# Tuning a nanobody against peptidase S24

An arginine sits on a loop of Sphingomonas peptidase S24, just past a helix bearing leucine, alanine and tyrosine. This surface is the target for a nanobody binder. Every structure and every effect on binding described here comes from computation rather than experiment.

Target sequence, possibly a single domain: MGIFHRFRVPAPVSPADARSRLDDLASRDKDASLASLSRMLRRRDGYLATFVRDGAPERLERKDRDLLAAYFRVDPFEFGEARDADAAA

Starting nanobody: EVQLQASGGGLVQAGGSLRLSCAASRSIDGPLNTGWYRQAPGKQRELVASIMINGVTKYPDSVKGRFAISRDNAENTVYLQMNSLKPEDTAVYYCNTITASGLEFWGQGTQVTVSS

In silico complex, binder last:
């Protein structure tokens, strides 16, 4: 199946680009909001809004990043380097 | 190694229905998003249904209301129910599953042909 593969982003984007990317994807999605996505992560409703608007946390935990990437069907690197050095996996 | 297997394709008259199955060769640990794609000759592959681990489903407008994705956790199988089929739905249908760190597993395709 030579034509069915996912291009990987070569390196994680900056924290600022990750915040902008998440904000853009969420704003375009008819079925989601930052609050509903926070609930998908099993976090308080304001969690992703604080990430997007305030940069806190600066980097998402790997599990949160991976769930968001799976939801939007994008490379996890579009949401930046994960917190806690998960690249060792 | 996990292998996905898509099955259930065939020839059907317009207005008819088909049910596709996507089964894993063994249990996938932590499937986050399973999706169905289709590709007709000369066209780009397009997503036609997806289901998240939390049960949220998504469909493009071209199939919304006609296609339904569902998951049977007991059988490690994801289904695509396709109703009110049109000749434009003719394509090879593929399934995939996304897990941690964006790892993807793809299945072999199954042909769906809708005659007018």
């Amino acid at each position: 199946m030579g034509i069915f593969h996912r291009f990987r982003v070569p390196a994680p984007v900056s924290p600022a680009d990750a915040r902008s990317r998440l904000d853009d994807l969420a704003s375009r999605d008819k079925d989601a909001s930052l609050a509903s996505l926070s609930r998908m992560l099993r976090r308080r409703d304001g969690y992703l809004a604080t990430f997007v608007r305030d940069g806190a946390p600066e980097r998402l935990e790997r599990k949160d990043r991976d769930l968001l990437a799976a939801y939007f069907r994008v490379d996890p690197f579009e949401f930046g380097e994960a917190r806690d050095a998960d690249a060792a996996a | 190694e996990v292998q996905l297997q898509a099955s259930g394709g065939g020839l059907v008259q317009a207005g008819g229905s088909l049910r596709l199955s996507c089964a894993a060769s063994r249990s996938i640990d932590g499937p986050l998003n399973t999706g169905w794609y289709r590709q007709a000759p000369g066209k780009q592959r397009e997503l036609v249904a997806s289901i998240m681990i939390n049960g949220v489903t998504k469909y493009p407008d071209s199939v919304k209301g006609r296609f339904a994705i569902s998951r049977d956790n007991a059988e490690n199988t994801v289904y695509l129910q396709m109703n009110s089929l049109k000749p434009e739905d003719t394509a090879v249908y593929y399934c995939n599953t996304i897990t941690a760190s964006g790892l993807e597993f793809w299945g072999q395709g199954t042909q769906v042909t809708v005659s007018s």

Numbering runs sequentially along each chain, without an antibody scheme. Initially, binder N33, Y37 and N96 hydrogen-bond to target R73, while binder L32, M52 and I98 rest against the helix around target A70. Each round mutates the parent sequence, the best design so far, which changes only when a variant improves on it.

## Round 1

What does S101G in CDR3 do?

Prediction: Computed binding goes up, and G101 is kept. The backbone hydrogen bond to target D66 persists, while binder L32 leaves target L67. These contacts do not explain the gain; glycine may let the loop bend more comfortably.

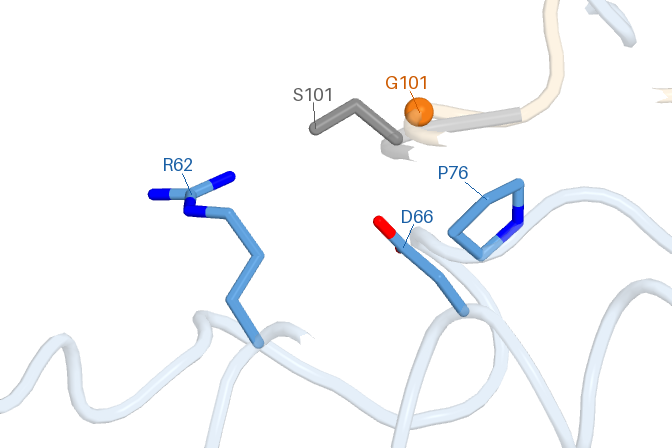
S101G near target R62, D66 and P76, with the old side chain gray, the new orange and target residues blue. Dashes in these pictures mark polar contacts in a single prediction; the text follows the consensus of the predictions, so the two can differ.

## Round 2

How do P31I and N33G in CDR1 fare with G101S and E104Q in CDR3?

Prediction: They are predicted to destabilize the complex greatly. No reliable pose emerges. The variant removes the asparagine bonded to target A70 and R73 and reverses round 1, but no single cause is isolated.

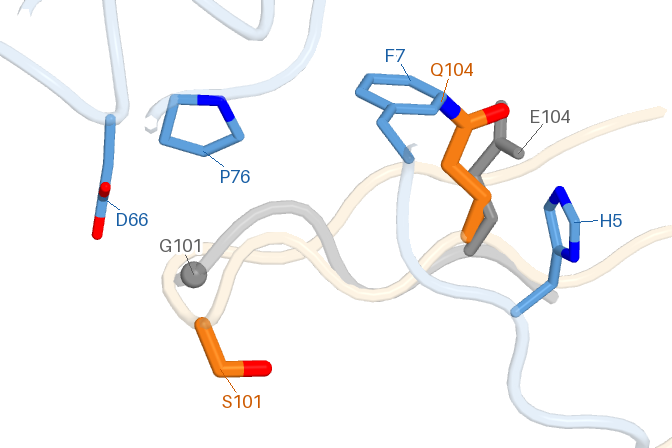
E104Q and G101S overlaid on the parent pose, near target H5, F7, D66 and P76.

## Round 3

What follows from T34D in CDR1?

Prediction: Computed binding goes down. Threonine grazes target R73, whereas aspartate finds no lasting partner. Binder N33 and N96 lose their hydrogen bonds to that arginine and Y37 its packing, suggesting that the acid disturbs its neighbours in this sequence.

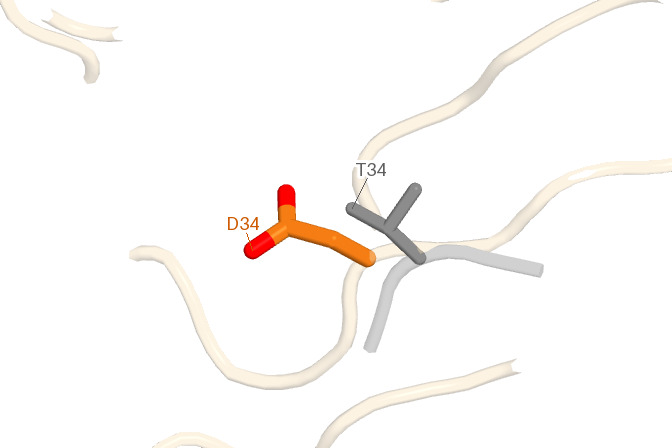
T34D, with no target residue close enough to draw.

## Round 4

What happens with N33A in CDR1 and A100D in CDR3?

Prediction: The pair is predicted to stabilize the complex and joins the parent sequence. Alanine gives up hydrogen bonds to target A70 and R73, but binder S50 now bonds to R73 and L32 regains target L67. Binder D100 lies near the like-charged target D66, a cost the rearrangement may outweigh.

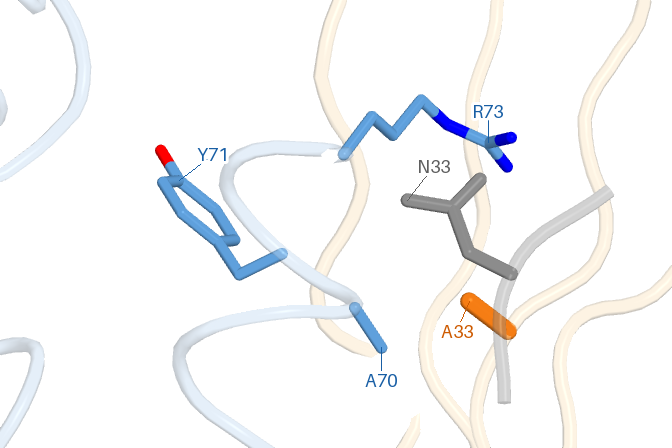
N33A beside target A70, Y71 and R73.

## Round 5

How does CDR1 respond to L32F and A33V?

Prediction: Computed binding falls sharply. The parent's L32 fits against target D66, L67 and A70, and the variant cannot be placed with confidence. Two larger neighbouring side chains may crowd the helix.

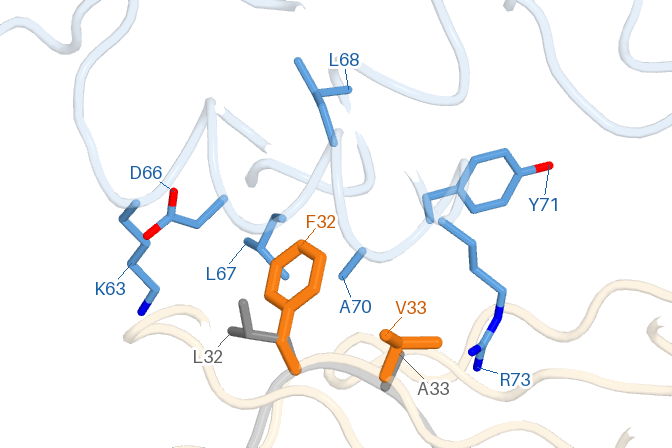
L32F and A33V overlaid on the parent pose, near target D66, L67, A70 and R73.

## Round 6

What is the effect of N54D in CDR2 with I98L in CDR3?

Prediction: Strong destabilization is predicted. Binder position 54 loses its hydrogen bond to the backbone of target M40, plausibly because aspartate lacks asparagine's donor group. Binder L98 still meets target A70 and R73, though its different branching may fit less well.

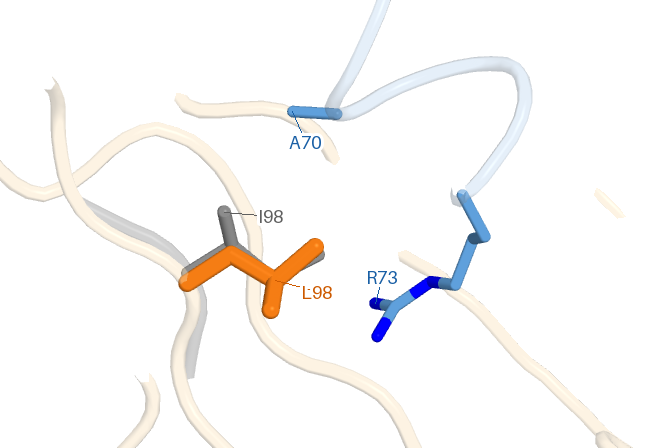
I98L beside target A70 and R73.

## Round 7

Where do M52W and I53F in CDR2, plus I98D, lead?

Prediction: Computed binding drops steeply, and no dependable pose remains. In the parent sequence, M52 covers target M40, L67, A70 and Y71. Tryptophan may be too large there, while aspartate replaces the nonpolar surface that binder I98 offers target A70 and R73.

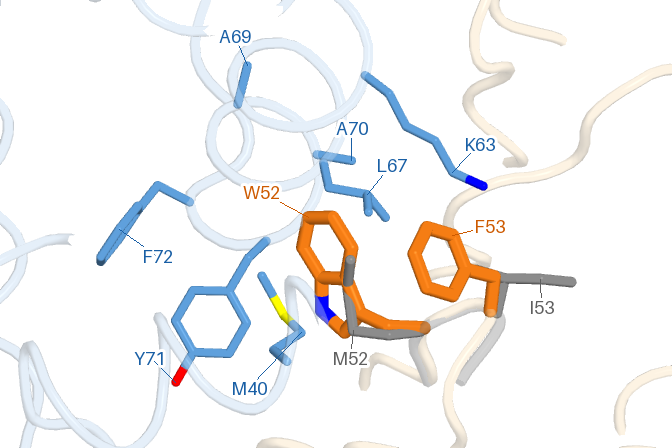
M52W and I53F overlaid on the parent pose, near target M40, L67, A70 and Y71.

## Round 8

What do L32M in CDR1 and S50L in CDR2 change?

Prediction: Computed binding stays about level, so neither is kept. Methionine holds target D66 and L67 but not A70. Leucine trades a hydrogen bond to target R73 for packing on Y71, which may offset the R73 bonds that binder Y37 and N96 also lose.

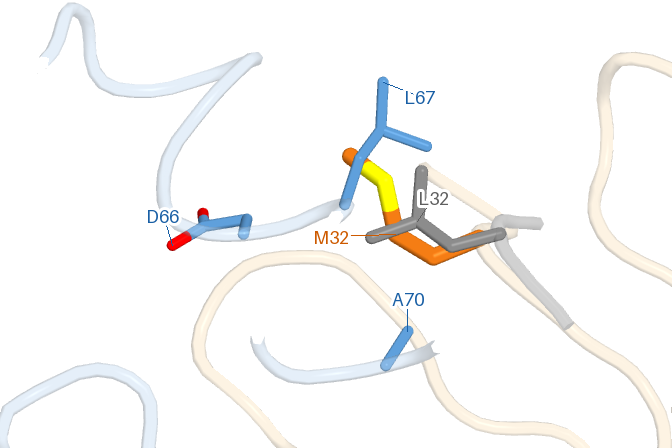
L32M beside target D66, L67 and A70.

## Round 9

How do L32I, S50T, G101N and F105L, spanning all three CDRs, combine?

Prediction: The set is predicted to destabilize the complex severely. Binder I32 misses target L67, and T50 lacks serine's bond to target R73. New contacts, including binder N101 with target R62 and binder L105 with target I3, apparently cannot compensate.

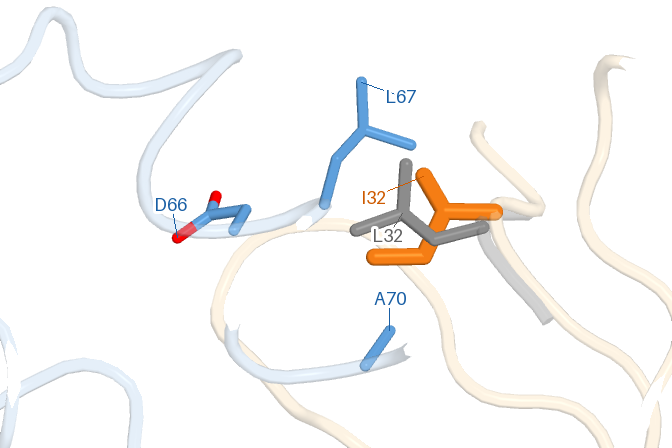
L32I near target D66, L67 and A70.

## Round 10

What results from T34D, V56I and L103I, one in each CDR?

Prediction: Computed binding rises, and all three carry forward. The pose shifts, the backbone of binder D34 bonds to target R73, and the larger I56 settles on target M40. Binder I103 has no stable contact. T34D alone was unfavourable in round 3, so either its effect depends on context or its companions outweigh it.

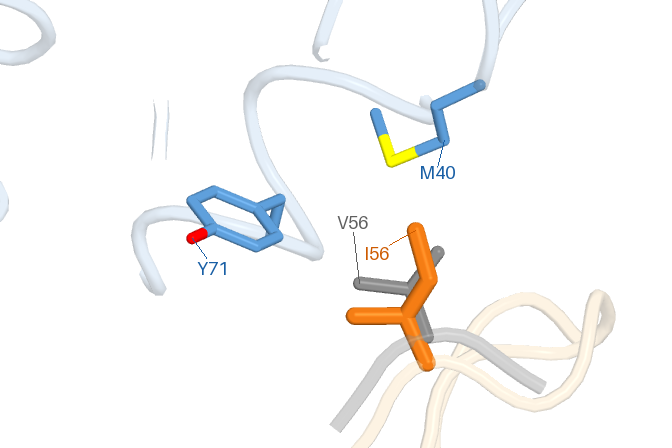
V56I beside target M40 and Y71.

## Round 11

What about L32E and G35L in CDR1, with D100E in CDR3?

Prediction: Computed binding goes far down, with no trustworthy pose. Glutamate puts charge where binder L32 covered target L67 and A70, and leucine adds bulk near target R73. Either could be costly.

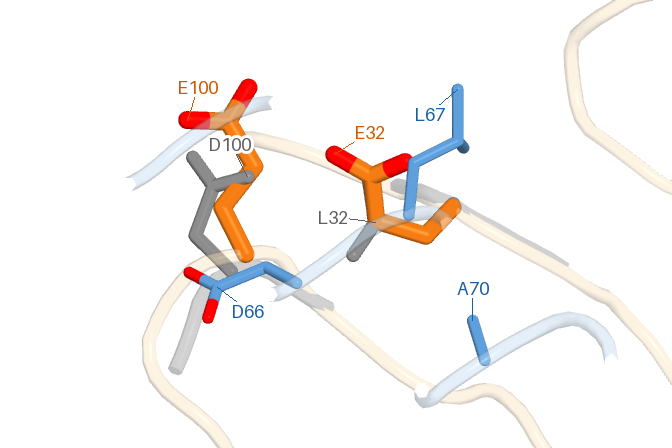
L32E and D100E overlaid on the parent pose, near target D66, L67 and A70.

## Round 12

How does S50Y in CDR2 fare alone?

Prediction: It is predicted to destabilize the complex. Tyrosine leans on target Y71 instead of bonding to R73, the pose moves, and binder D34 and N96 lose their R73 bonds too. Since leucine was tolerated in round 8, the ring's greater bulk may be the problem.

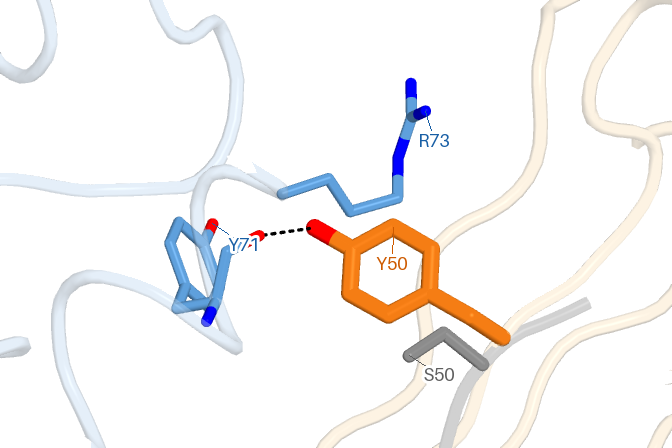
S50Y beside target Y71 and R73.

## Round 13

What comes of P31V, N54D and I103L, again one per CDR?

Prediction: Computed binding is essentially unchanged, and the parent sequence stands. Binder V31 has no lasting contact, and position 54 only brushes target M40 before and after, so aspartate breaks no bond this time. Binder L103 reaches target I3 and H5, among other new contacts near the target's N-terminus, while binder Y37 loses its packing on target R73.

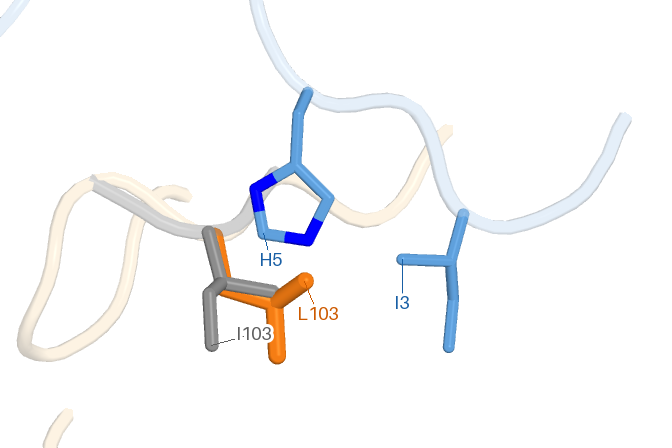
I103L beside target I3 and H5.

## Round 14

How do L32I and I53K work with G102W and E104K in CDR3?

Prediction: A large loss of computed binding follows. Binder E104's salt bridge to target R6 disappears, and K53 loses isoleucine's light touch on target L67. Binder I32 keeps leucine's partners and W102 spreads over target D66, A69, A70 and P76, so added contact alone is not enough.

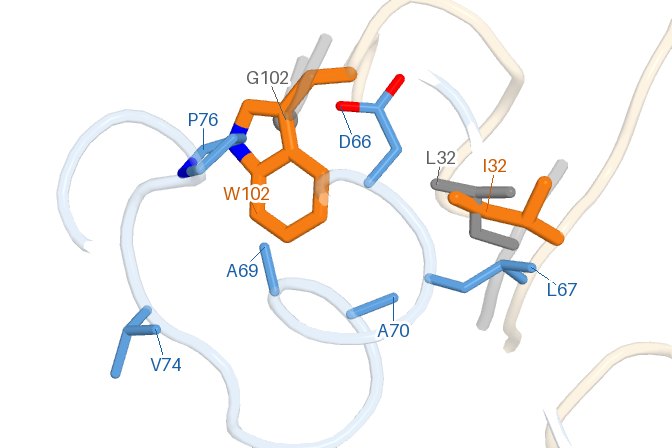
L32I and G102W near target D66, L67, A69, A70 and P76.

## Round 15

What do I53E and N54G do to CDR2?

Prediction: Computed binding holds roughly steady, and the pair is not adopted. Binder E53 lies against target L67, probably through its methylene groups, while position 54 swaps a faint contact with target M40 for one with R42.

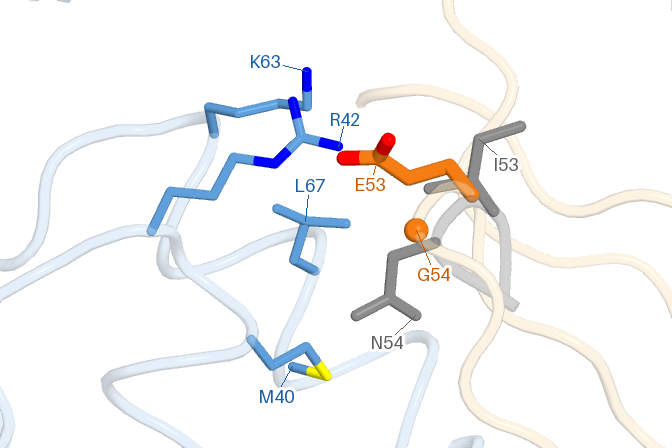
I53E and N54G near target M40, R42, K63 and L67.

## Round 16

What is expected from G35Y, I56L and D100R across the three CDRs?

Prediction: They are predicted to destabilize the complex markedly. Binder Y35 contacts target R73 and the A70 backbone, but the pose shifts and binder D34 and S50 lose their R73 bonds, suggesting crowding. Binder L56 meets target M40 and Y71, while R100 only skims target D66 despite their opposite charges.

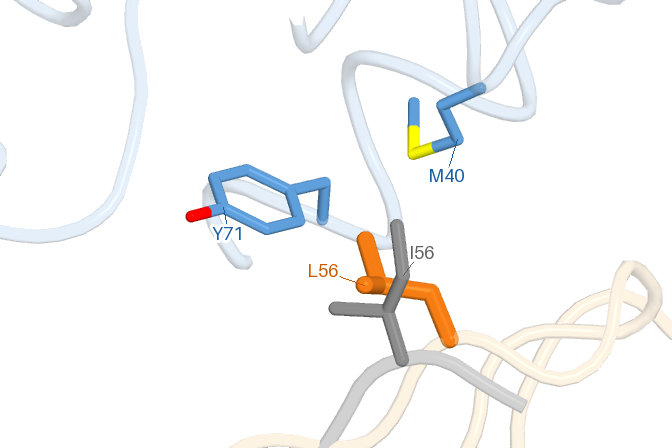
I56L beside target M40 and Y71.

## Round 17

What if I53E and N54G come with P31V in CDR1 and T99I in CDR3?

Prediction: Computed binding goes up, and all four are kept. Binder E53 again rests on target L67, and L32 gains target K63. Binder V31, G54 and I99 make no lasting contact. Because the CDR2 pair was neutral in round 15, the additions may act indirectly, perhaps through loop shape.

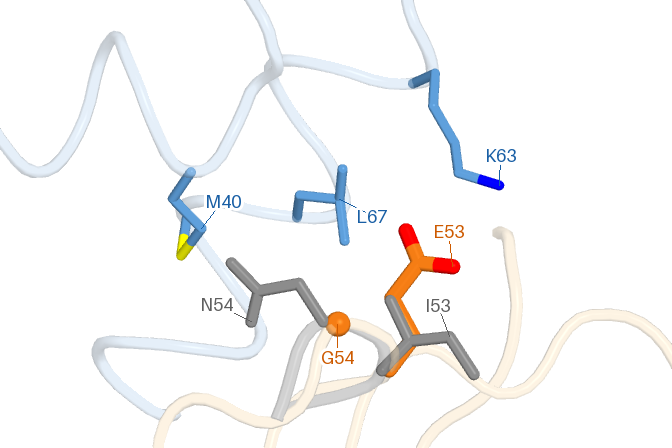
I53E and N54G near target M40, K63 and L67.

## Round 18

How does the complex take G35N and I56F with I98Y and G102R in CDR3?

Prediction: Computed binding plunges. Binder Y98 keeps target A70 but not R73, which also loses binder D34 and L47. That probably outweighs binder F56's wider packing around target M40 and a salt bridge from binder R102 to target D75.

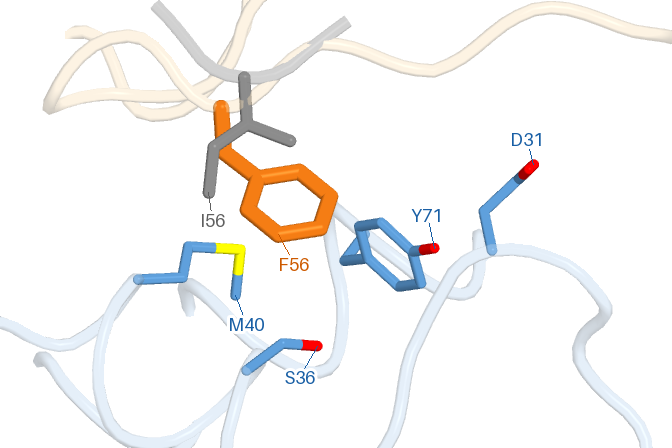
I56F near target D31, S36, M40 and Y71.

## Round 19

What do D34Q in CDR1 and N96Y in CDR3 bring?

Prediction: The complex is predicted to be far less stable. Target R73 loses its hydrogen bonds from binder positions 34, 50 and 96. Tyrosine packs against the arginine instead, seemingly a poor substitute, even with a new salt bridge from binder E53 to target K63.

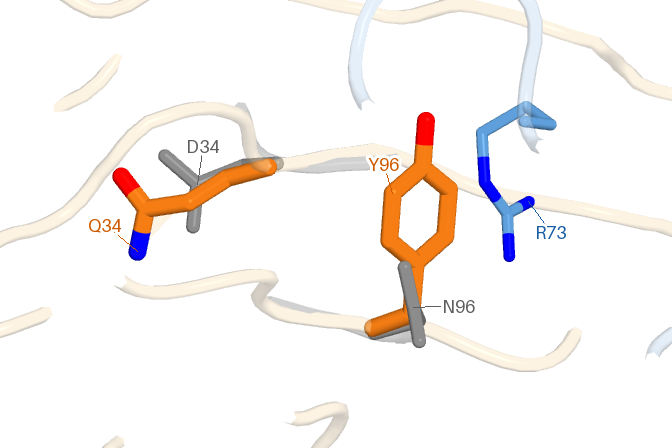
N96Y and D34Q beside target R73.

## What this target wants

The best design comes from round 17, with computed binding far above the start. It carries P31V, N33A, T34D, I53E, N54G, V56I, T99I, A100D, S101G and L103I.

Final sequence: EVQLQASGGGLVQAGGSLRLSCAASRSIDGVLADGWYRQAPGKQRELVASIMEGGITKYPDSVKGRFAISRDNAENTVYLQMNSLKPEDTAVYYCNTIIDGGIEFWGQGTQVTVSS

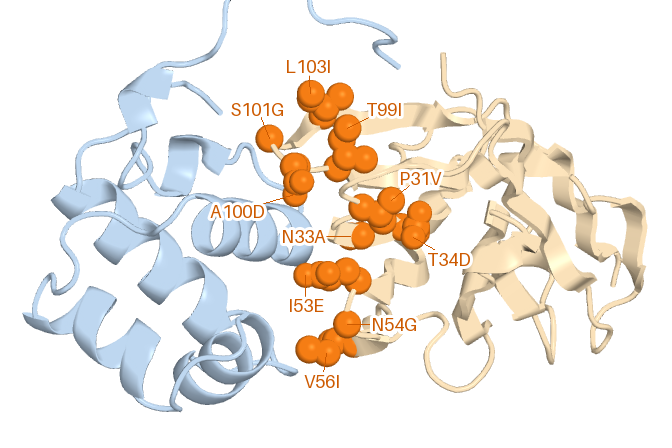
The final complex, target pale blue and binder pale orange, with side chains that differ from the start as orange spheres.

The predictions favor a polar cradle for target R73: hydrogen bonds from binder Y37, S50, N96 and the D34 backbone, flanked by nonpolar L47 and I98. Over target M40, L67, A70 and Y71, they favor medium-sized hydrophobic side chains such as binder L32, M52 and I56. Glycine suits binder position 101, whose backbone bonds to target D66. At the rim, binder K58, D61, K64 and D100 form modelled salt bridges with target D29, K30, D31 and K63, respectively.

The predictions disfavor tyrosine at binder position 50 and most changes that strip hydrogen bonds from target R73. Bulk at binder position 35, aromatic rings at 32, 52, 96 or 98, and acids at 32 or 98 also look best avoided, although these were only tried alongside other mutations.